Mutating a nanobody against a GIY-YIG nuclease family protein

The target, a GIY-YIG nuclease family protein from Phenylobacterium: MQDFIELLGASGAAYRFRRRLTGTPHLPAAGNYVLVQETASGFKVLTVGASLDLSTLRPPSAARTGRRQSHLFTRLNIARAARTAEHEDLAANYQAARLVTDDA

The starting nanobody binder, numbered sequentially: QVQLQESGGGLVQPGGSLRLSCAASGSDISDYDAGWYRQAPGKQREPVAISLGDGDTTYAEPVKGRFTISRDNAQNKVYLQMNSLKPEDTAVYYCWLQDELTQDLSWGQGTQVTVSS

Predicted complex (target, then binder):
């Protein structure tokens, strides 16, 4: 899986995400995230999320033999208004994905 | 291993300005995410400003429009220009760097900023 992916929102804006490595601590900062699963033709977006602290997210475990691997990608975004707007823009483009936010 | 040293803190009156500097050694910062956190007495450390490796920046709402993060890759330094300082900006300011690929994270030891009338 690539170290970075770029996703388009419904607006056509592009958002760059970095792959969360297993075993490496993430910076404790707010931002956007996506969970993707590998497919034969690329990947499928499973979850579009926003978090007040990306370091609380756990990268998925290694896939068992014969199963497709999932990956967590994060984007630092500490301004609440921008984080919310980007979340909504991505959610509108990935309507089959699970939507998650911890705006408490 | 990247080592970081902050400087530029001090005592300043409300409305004043300071420029914090973070000198990095041990690695070239051009491919790093960089930023500043701050911690006021009795509060949790909070992010202030972030400069992503691709050139994008993001700021915490209380400092937006007053603080500017910048880099000098040739001198291997990260800066935080702080204008229109307020008493609530009083804190220890920490710089950090994170390698975009390995995700190794390094912190400085902090520099005190005190805004007092």

Every structure here, and every gain, loss or lack of change in binding, is computed rather than measured.

Q: True or false: mutating the binder with D54S, D56Q and Q103I is predicted to cost it some binding.

A: True, and the predicted loss is large. In CDR2, D54 forms a salt bridge with target R16, and D56 grazes target R75. In CDR3, Q103 lies against target R18 and L21 and hydrogen-bonds to the target backbone at R19. Serine lacks the charge and isoleucine the amide for those bonds, but the mutant has no reliable pose to confirm either cause.

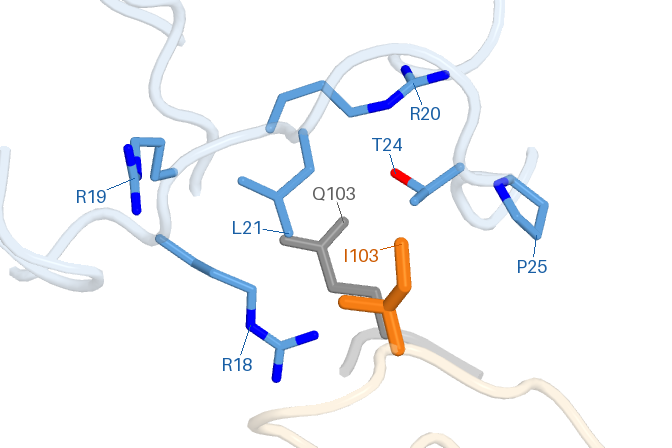
Q103I near target R18, R19 and L21, with the old side chain gray, the new one orange and target residues blue. Each close-up shows one of several predicted models, with close polar atoms joined by dashes; the text counts only contacts that most of the models share.

Q: Are L52F and Q103D expected to increase the affinity of the starting design?

A: No; a large decrease is expected. L52, in CDR2, rests against target L76, where a ring may fit poorly. Aspartate at 103 is shorter than glutamine and cannot donate a hydrogen bond to the target backbone. The mutant's placement is uncertain, so both explanations are inferences.

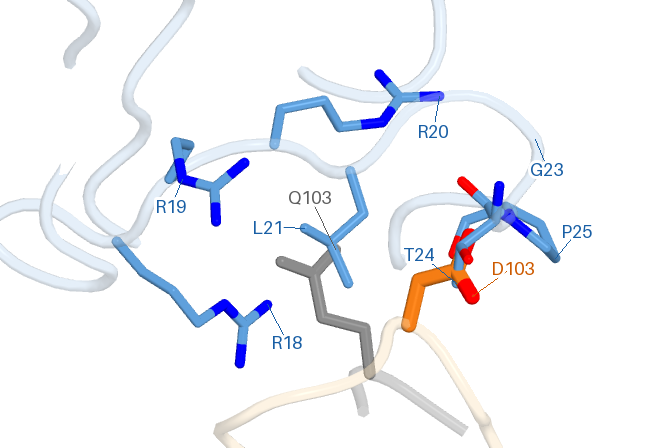
Q103D, overlaid on the earlier design's pose, near target R18, R19 and L21.

Q: What's the predicted binding verdict on Y59V, Q98V and Q103Y?

A: Unfavorable: much weaker binding, with no dependable pose. Y59, in CDR2, only brushes target I78 and A79, whereas Q98, in CDR3, hydrogen-bonds to target R18. Valine cannot make that bond, and tyrosine may be too bulky for the place Q103 occupies.

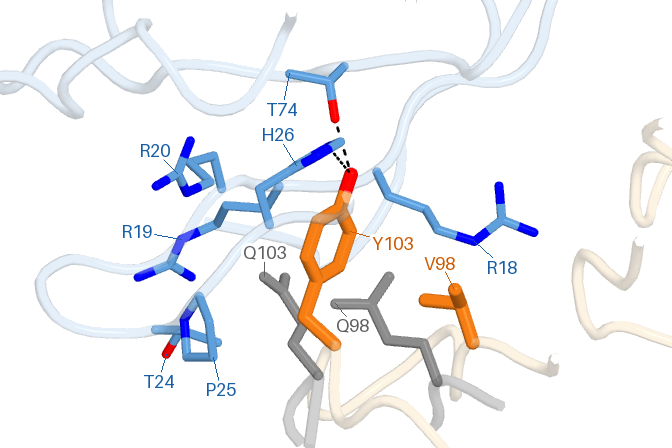
Q103Y and Q98V near target R18, R19 and P25.

Q: Do D33H, D56S and Y59L do anything to predicted binding at all?

A: Yes, they weaken it greatly. D33, in CDR1, pairs with target R18, and histidine replaces its negative charge with a ring. D56 and Y59 are at the fringe of the interface. Without a trustworthy complex, the loss cannot be pinned on the salt bridge.

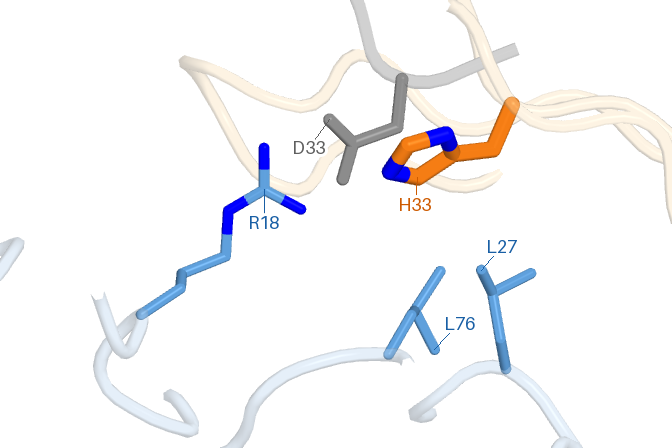
D33H near target R18, L27 and L76.

Q: Predicted gain, loss or no change from I50R, D54S and E100P?

A: A large loss. I50, in CDR2, sits against target L76 and I78, a greasy patch ill suited to a charge. D54 and the CDR3 residue E100 both form salt bridges with target R16, and E100 also contacts target F4. Removing both acids plausibly leaves that arginine unpartnered, though the mutant's pose is unresolved.

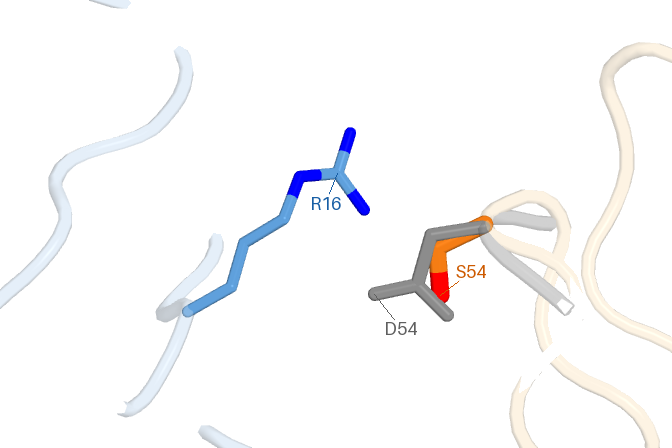
D54S, overlaid on the earlier design's pose, beside target R16.

Q: True or false: D28S, G53A and Q103G would lower predicted binding.

A: True, binding is predicted to fall. Neither D28 in CDR1 nor G53 in CDR2 touches the target consistently. That makes Q103G the likeliest cause, since it removes a contacting side chain and loosens the loop, but no firm pose backs this up.

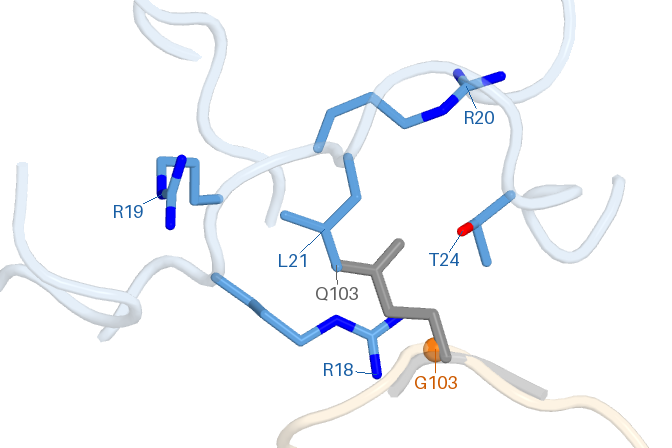
Q103G near target R18, R19 and L21.

Q: Are I50V and L101N expected to raise affinity?

A: No; a steep drop is expected, with no clear binding pose. Valine offers less surface than isoleucine to target L76 and I78, and may leave a gap. L101, in CDR3, leans on target D3, and asparagine is shorter and more polar.

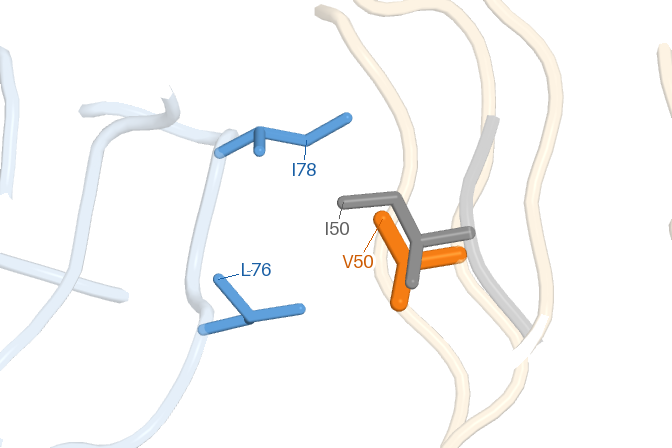
I50V beside target L76 and I78.

Q: What's the computed verdict on E100V with Q103A?

A: Unfavorable: weaker binding. Valine cannot keep the salt bridge from E100 to target R16, nor alanine the hydrogen bond from Q103 to target R19. The mutant is not placed reliably, but these CDR3 sites appear to need more than small hydrophobic groups.

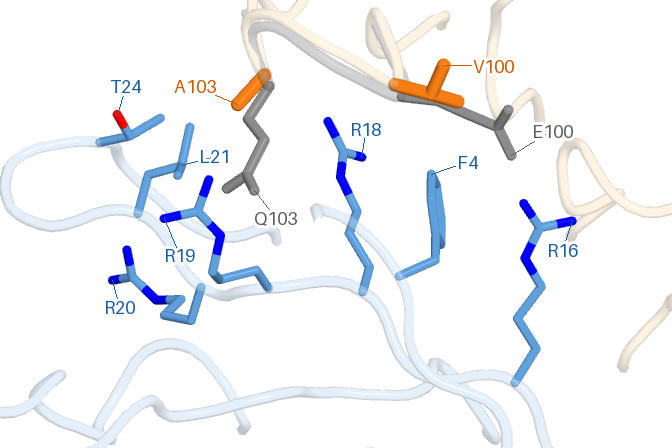
Q103A and E100V near target F4, R16, R18 and R19.

Q: Do L52I and Q98L affect modelled binding at all?

A: Yes, they weaken it sharply, and the pose becomes doubtful. Isoleucine branches closer to the backbone than leucine, which may spoil the fit against target L76. Leucine at 98 roughly matches glutamine in size but cannot hydrogen-bond to target R18.

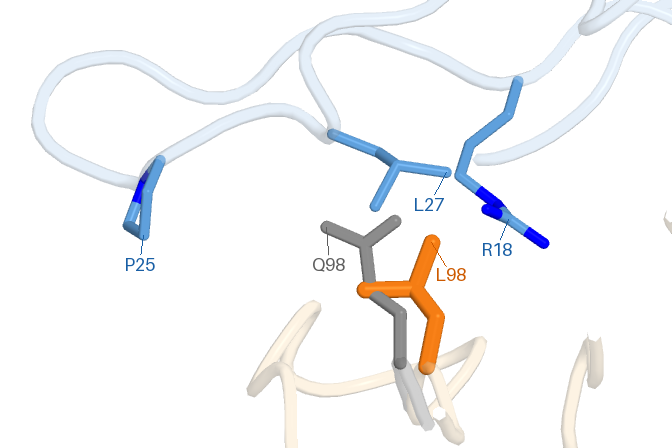
Q98L near target R18, P25 and L27.

Q: Gain, loss or no change in predicted binding from I50L, Q98L and T102K?

A: Loss, and a large one. I50L reshapes the contact with target L76 and I78, while T102K adds positive charge where CDR3 skims target L21 and T24. No convincing complex emerges. Q98L is shared with the previous mutant, so the missing bond to target R18 is a reasonable suspect.

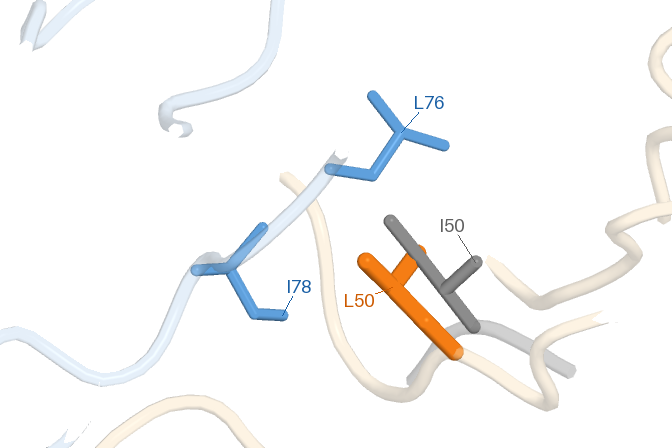
I50L beside target L76 and I78.

Q: True or false: Q98R, E100D and L105W are predicted to cost the binder affinity.

A: True, a great deal of it. Q98R puts a positive charge beside target R18, E100D shortens the reach toward target R16, and L105W enlarges a CDR3 side chain already touching target L27. With the pose uncertain, repulsion, distance and crowding all remain possible.

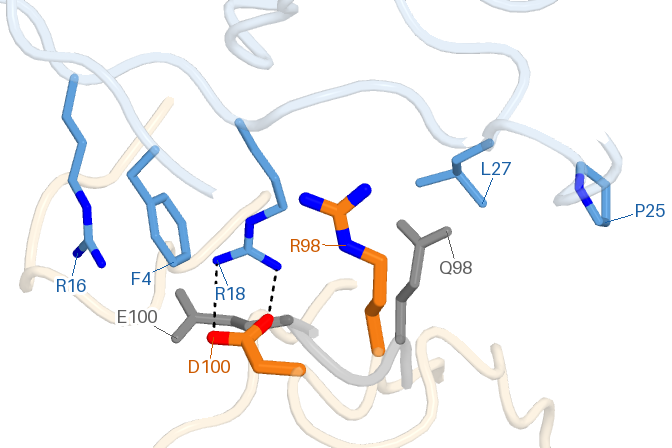
Q98R and E100D near target F4, R16 and R18.

Q: Is the pair D33E and T58D expected to increase affinity?

A: No; a large decrease is expected, without a credible pose. Glutamate keeps the charge facing target R18 but lengthens the side chain. T58, in CDR2, lies along target N77 and I78 and hydrogen-bonds to the latter's backbone. Aspartate may be costly to bury there.

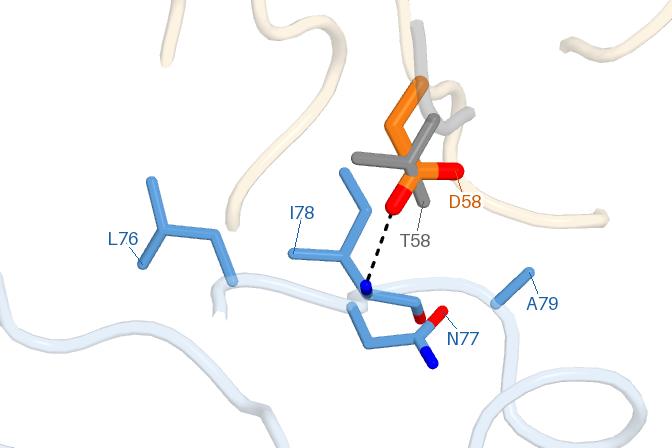
T58D near target N77, I78 and A79.

Q: What's the predicted verdict on D33L with L101M?

A: Indifferent: no real change. L33 gives up the salt bridge and only grazes target R18 and L76. M101 trades leucine's contact with target D3 for light touches on target D3 and L21. The bridge therefore seems dispensable, at least in this pairing. The starting design remains the best design so far.

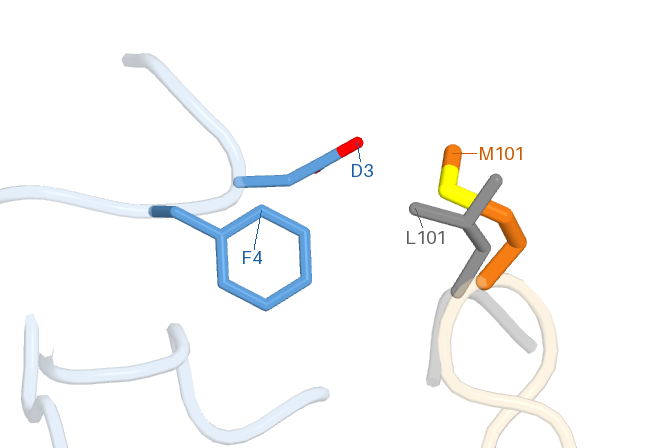
L101M near target D3 and F4.

Q: Do L52F, D56S and E100D do anything to computed binding?

A: Yes, they weaken it severely, leaving no well-defined pose. Each has appeared in an earlier weakened mutant. The ring may crowd target L76, and the shorter acid may fall short of target R16. D56S alters only a glancing contact with target R75.

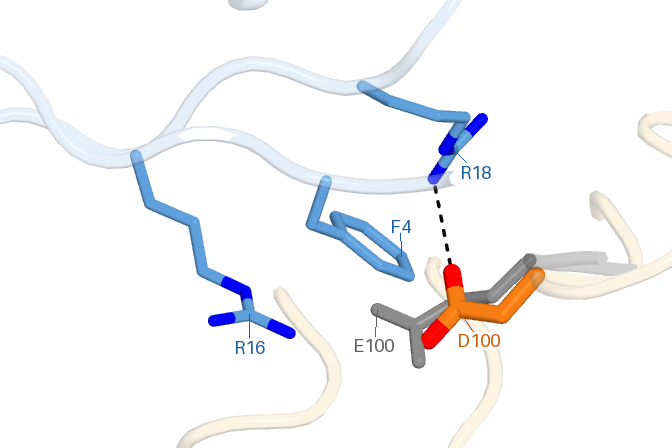
E100D near target F4, R16 and R18.

Q: Predicted gain, loss or no change from I50F and W96V?

A: A large gain. F50 keeps isoleucine's contacts with target L76 and I78 and extends to target L27 and A29. V96, in CDR3, still touches target L27, as tryptophan did. Elsewhere, framework P47 now meets target A29, and binder Q98 reaches target L27 and hydrogen-bonds to the target backbone at P25.

Shrinking one side chain while enlarging another may let this hydrophobic patch seat better, though neither mutation is tested alone. This mutant becomes the best design so far.

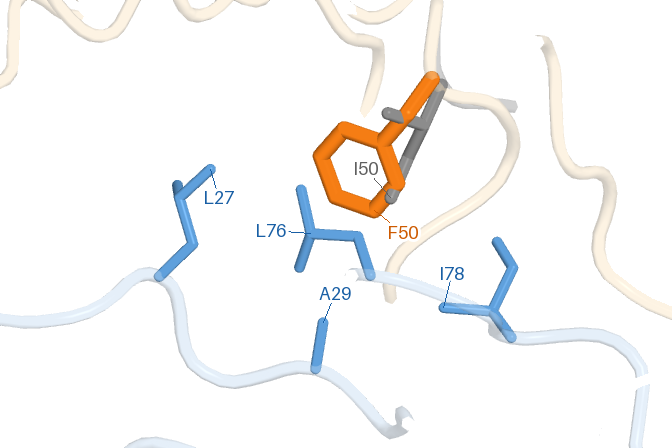
I50F among target L27, A29, L76 and I78.

Q: True or false: adding Q98R and T102G to the best design so far would cost predicted binding.

A: True, the predicted loss is large and the pose unreliable. Q98 here contacts target L27 and hydrogen-bonds to target R18 and the backbone of P25. Arginine probably disrupts this arrangement and repels R18. T102 makes little contact, though glycine could slacken CDR3.

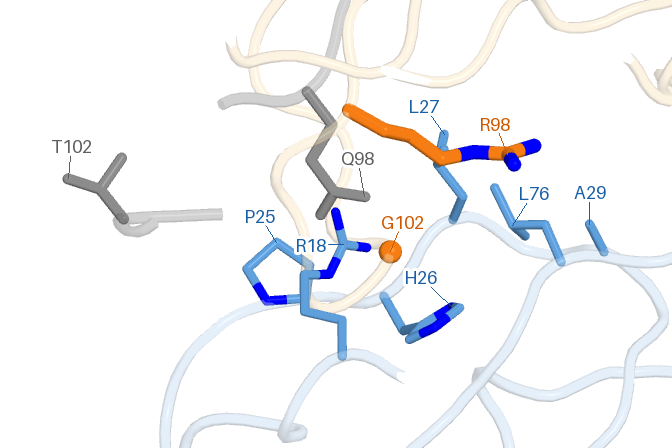
Q98R and T102G, overlaid on the earlier design's pose, near target R18, P25 and L27.

Q: Are D31N and L101K expected to increase affinity?

A: Yes, an increase is expected. Position 31, in CDR1, has no lasting target contact before or after. K101 only brushes target D3 and L21, whereas leucine rested against D3. Lysine near an aspartate could be attractive, but no salt bridge appears, so the contacts do not explain the gain. Both mutations join the best design so far.

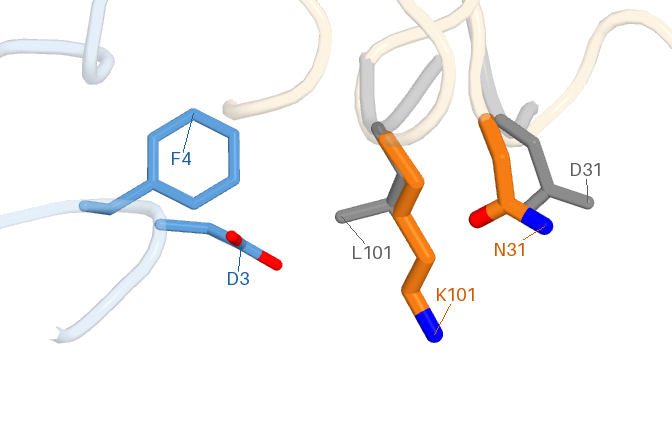
L101K and D31N, with target D3 and F4.

Q: What's the predicted binding verdict on D28S, G53V and D56T?

A: Favorable: stronger binding. Position 28 stays clear of the target, and V53 newly grazes target R16. D56, which by now forms a salt bridge with target R75, becomes a threonine that just skims it. Binder D54 takes up that bridge, L52 also meets target R75, and D33 meets target L76. Meanwhile F50 loses target L27, and binder E61 loses target A79.

The gain may come from CDR2 resettling around target R75, but no single mutation can be credited. All three are carried forward.

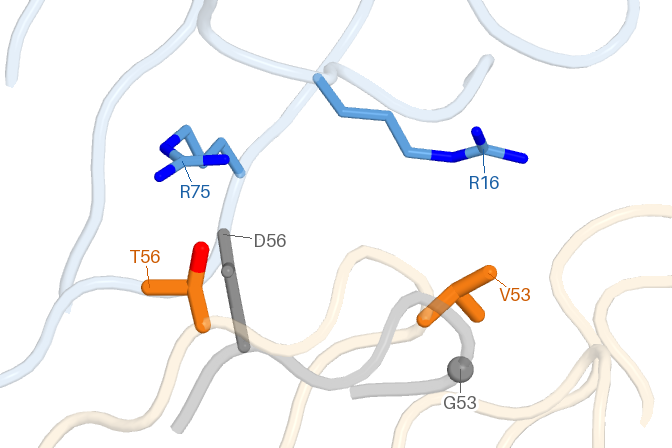
D56T and G53V near target R16 and R75.

Q: Do L52S, T56D and V96P do anything to predicted binding at all?

A: Yes, they weaken it greatly. S52 loses leucine's hold on target R75 and L76. D56 regains its salt bridge with target R75, but D54 loses its own. Binder D33 leaves target L76, and T58 drops a hydrogen bond to the target backbone at A79. P96 still touches target L27, and F50 and Q98 regain contact with it.

Lost packing at 52 is a plausible cause, although proline could also distort the base of CDR3. These mutations are not kept.

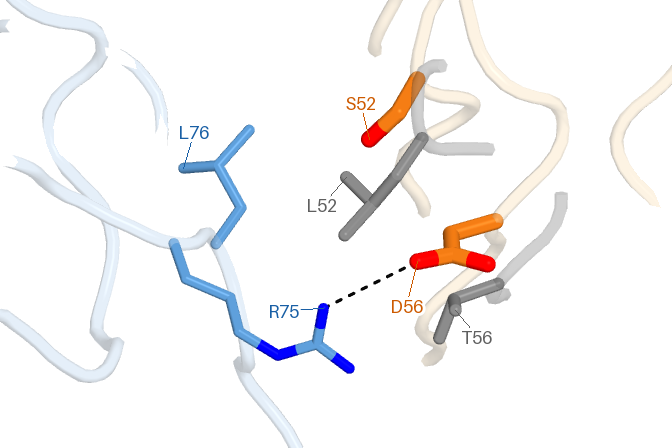
L52S and T56D near target R75 and L76.

The best design overall carries D28S, D31N, I50F, G53V, D56T, W96V and L101K. It has a confidently modelled interface and is predicted to bind far better than the starting design.

Its sequence: QVQLQESGGGLVQPGGSLRLSCAASGSSISNYDAGWYRQAPGKQREPVAFSLVDGTTTYAEPVKGRFTISRDNAQNKVYLQMNSLKPEDTAVYYCVLQDEKTQDLSWGQGTQVTVSS

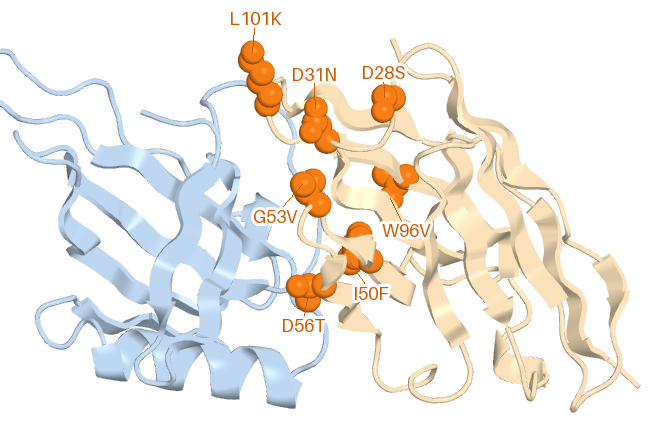
The whole final complex, with the target pale blue, the binder pale orange and side chains that differ from the start as orange spheres.

For this target, the predictions favor close hydrophobic packing over its L27, A29, L76 and I78. The preferred binder combination is aromatic F50 with small V96, supported by L52, L105 and framework Y37, P47 and W107. Binder Y37 also hydrogen-bonds to the target backbone at P28, and T58 does so at I78 and A79.

Around that patch, the predictions favor acids facing the target's arginines: binder E100 with R16, D54 with R75 and D33 with R18, though the last appears replaceable. They also favor glutamine at binder 98, bonding to target R18 and the P25 backbone, and at 103, bonding to target T24 and the backbone of R19 and L21. Binder positions 28, 31, 53, 56 and 101 allow some change.

The predictions argue against replacing L52, D54, Q98, E100 or Q103, even with similar residues, and against putting a charge at 50 or 58. Because every mutant combines mutations, these cautions are inferred from combinations rather than established one position at a time.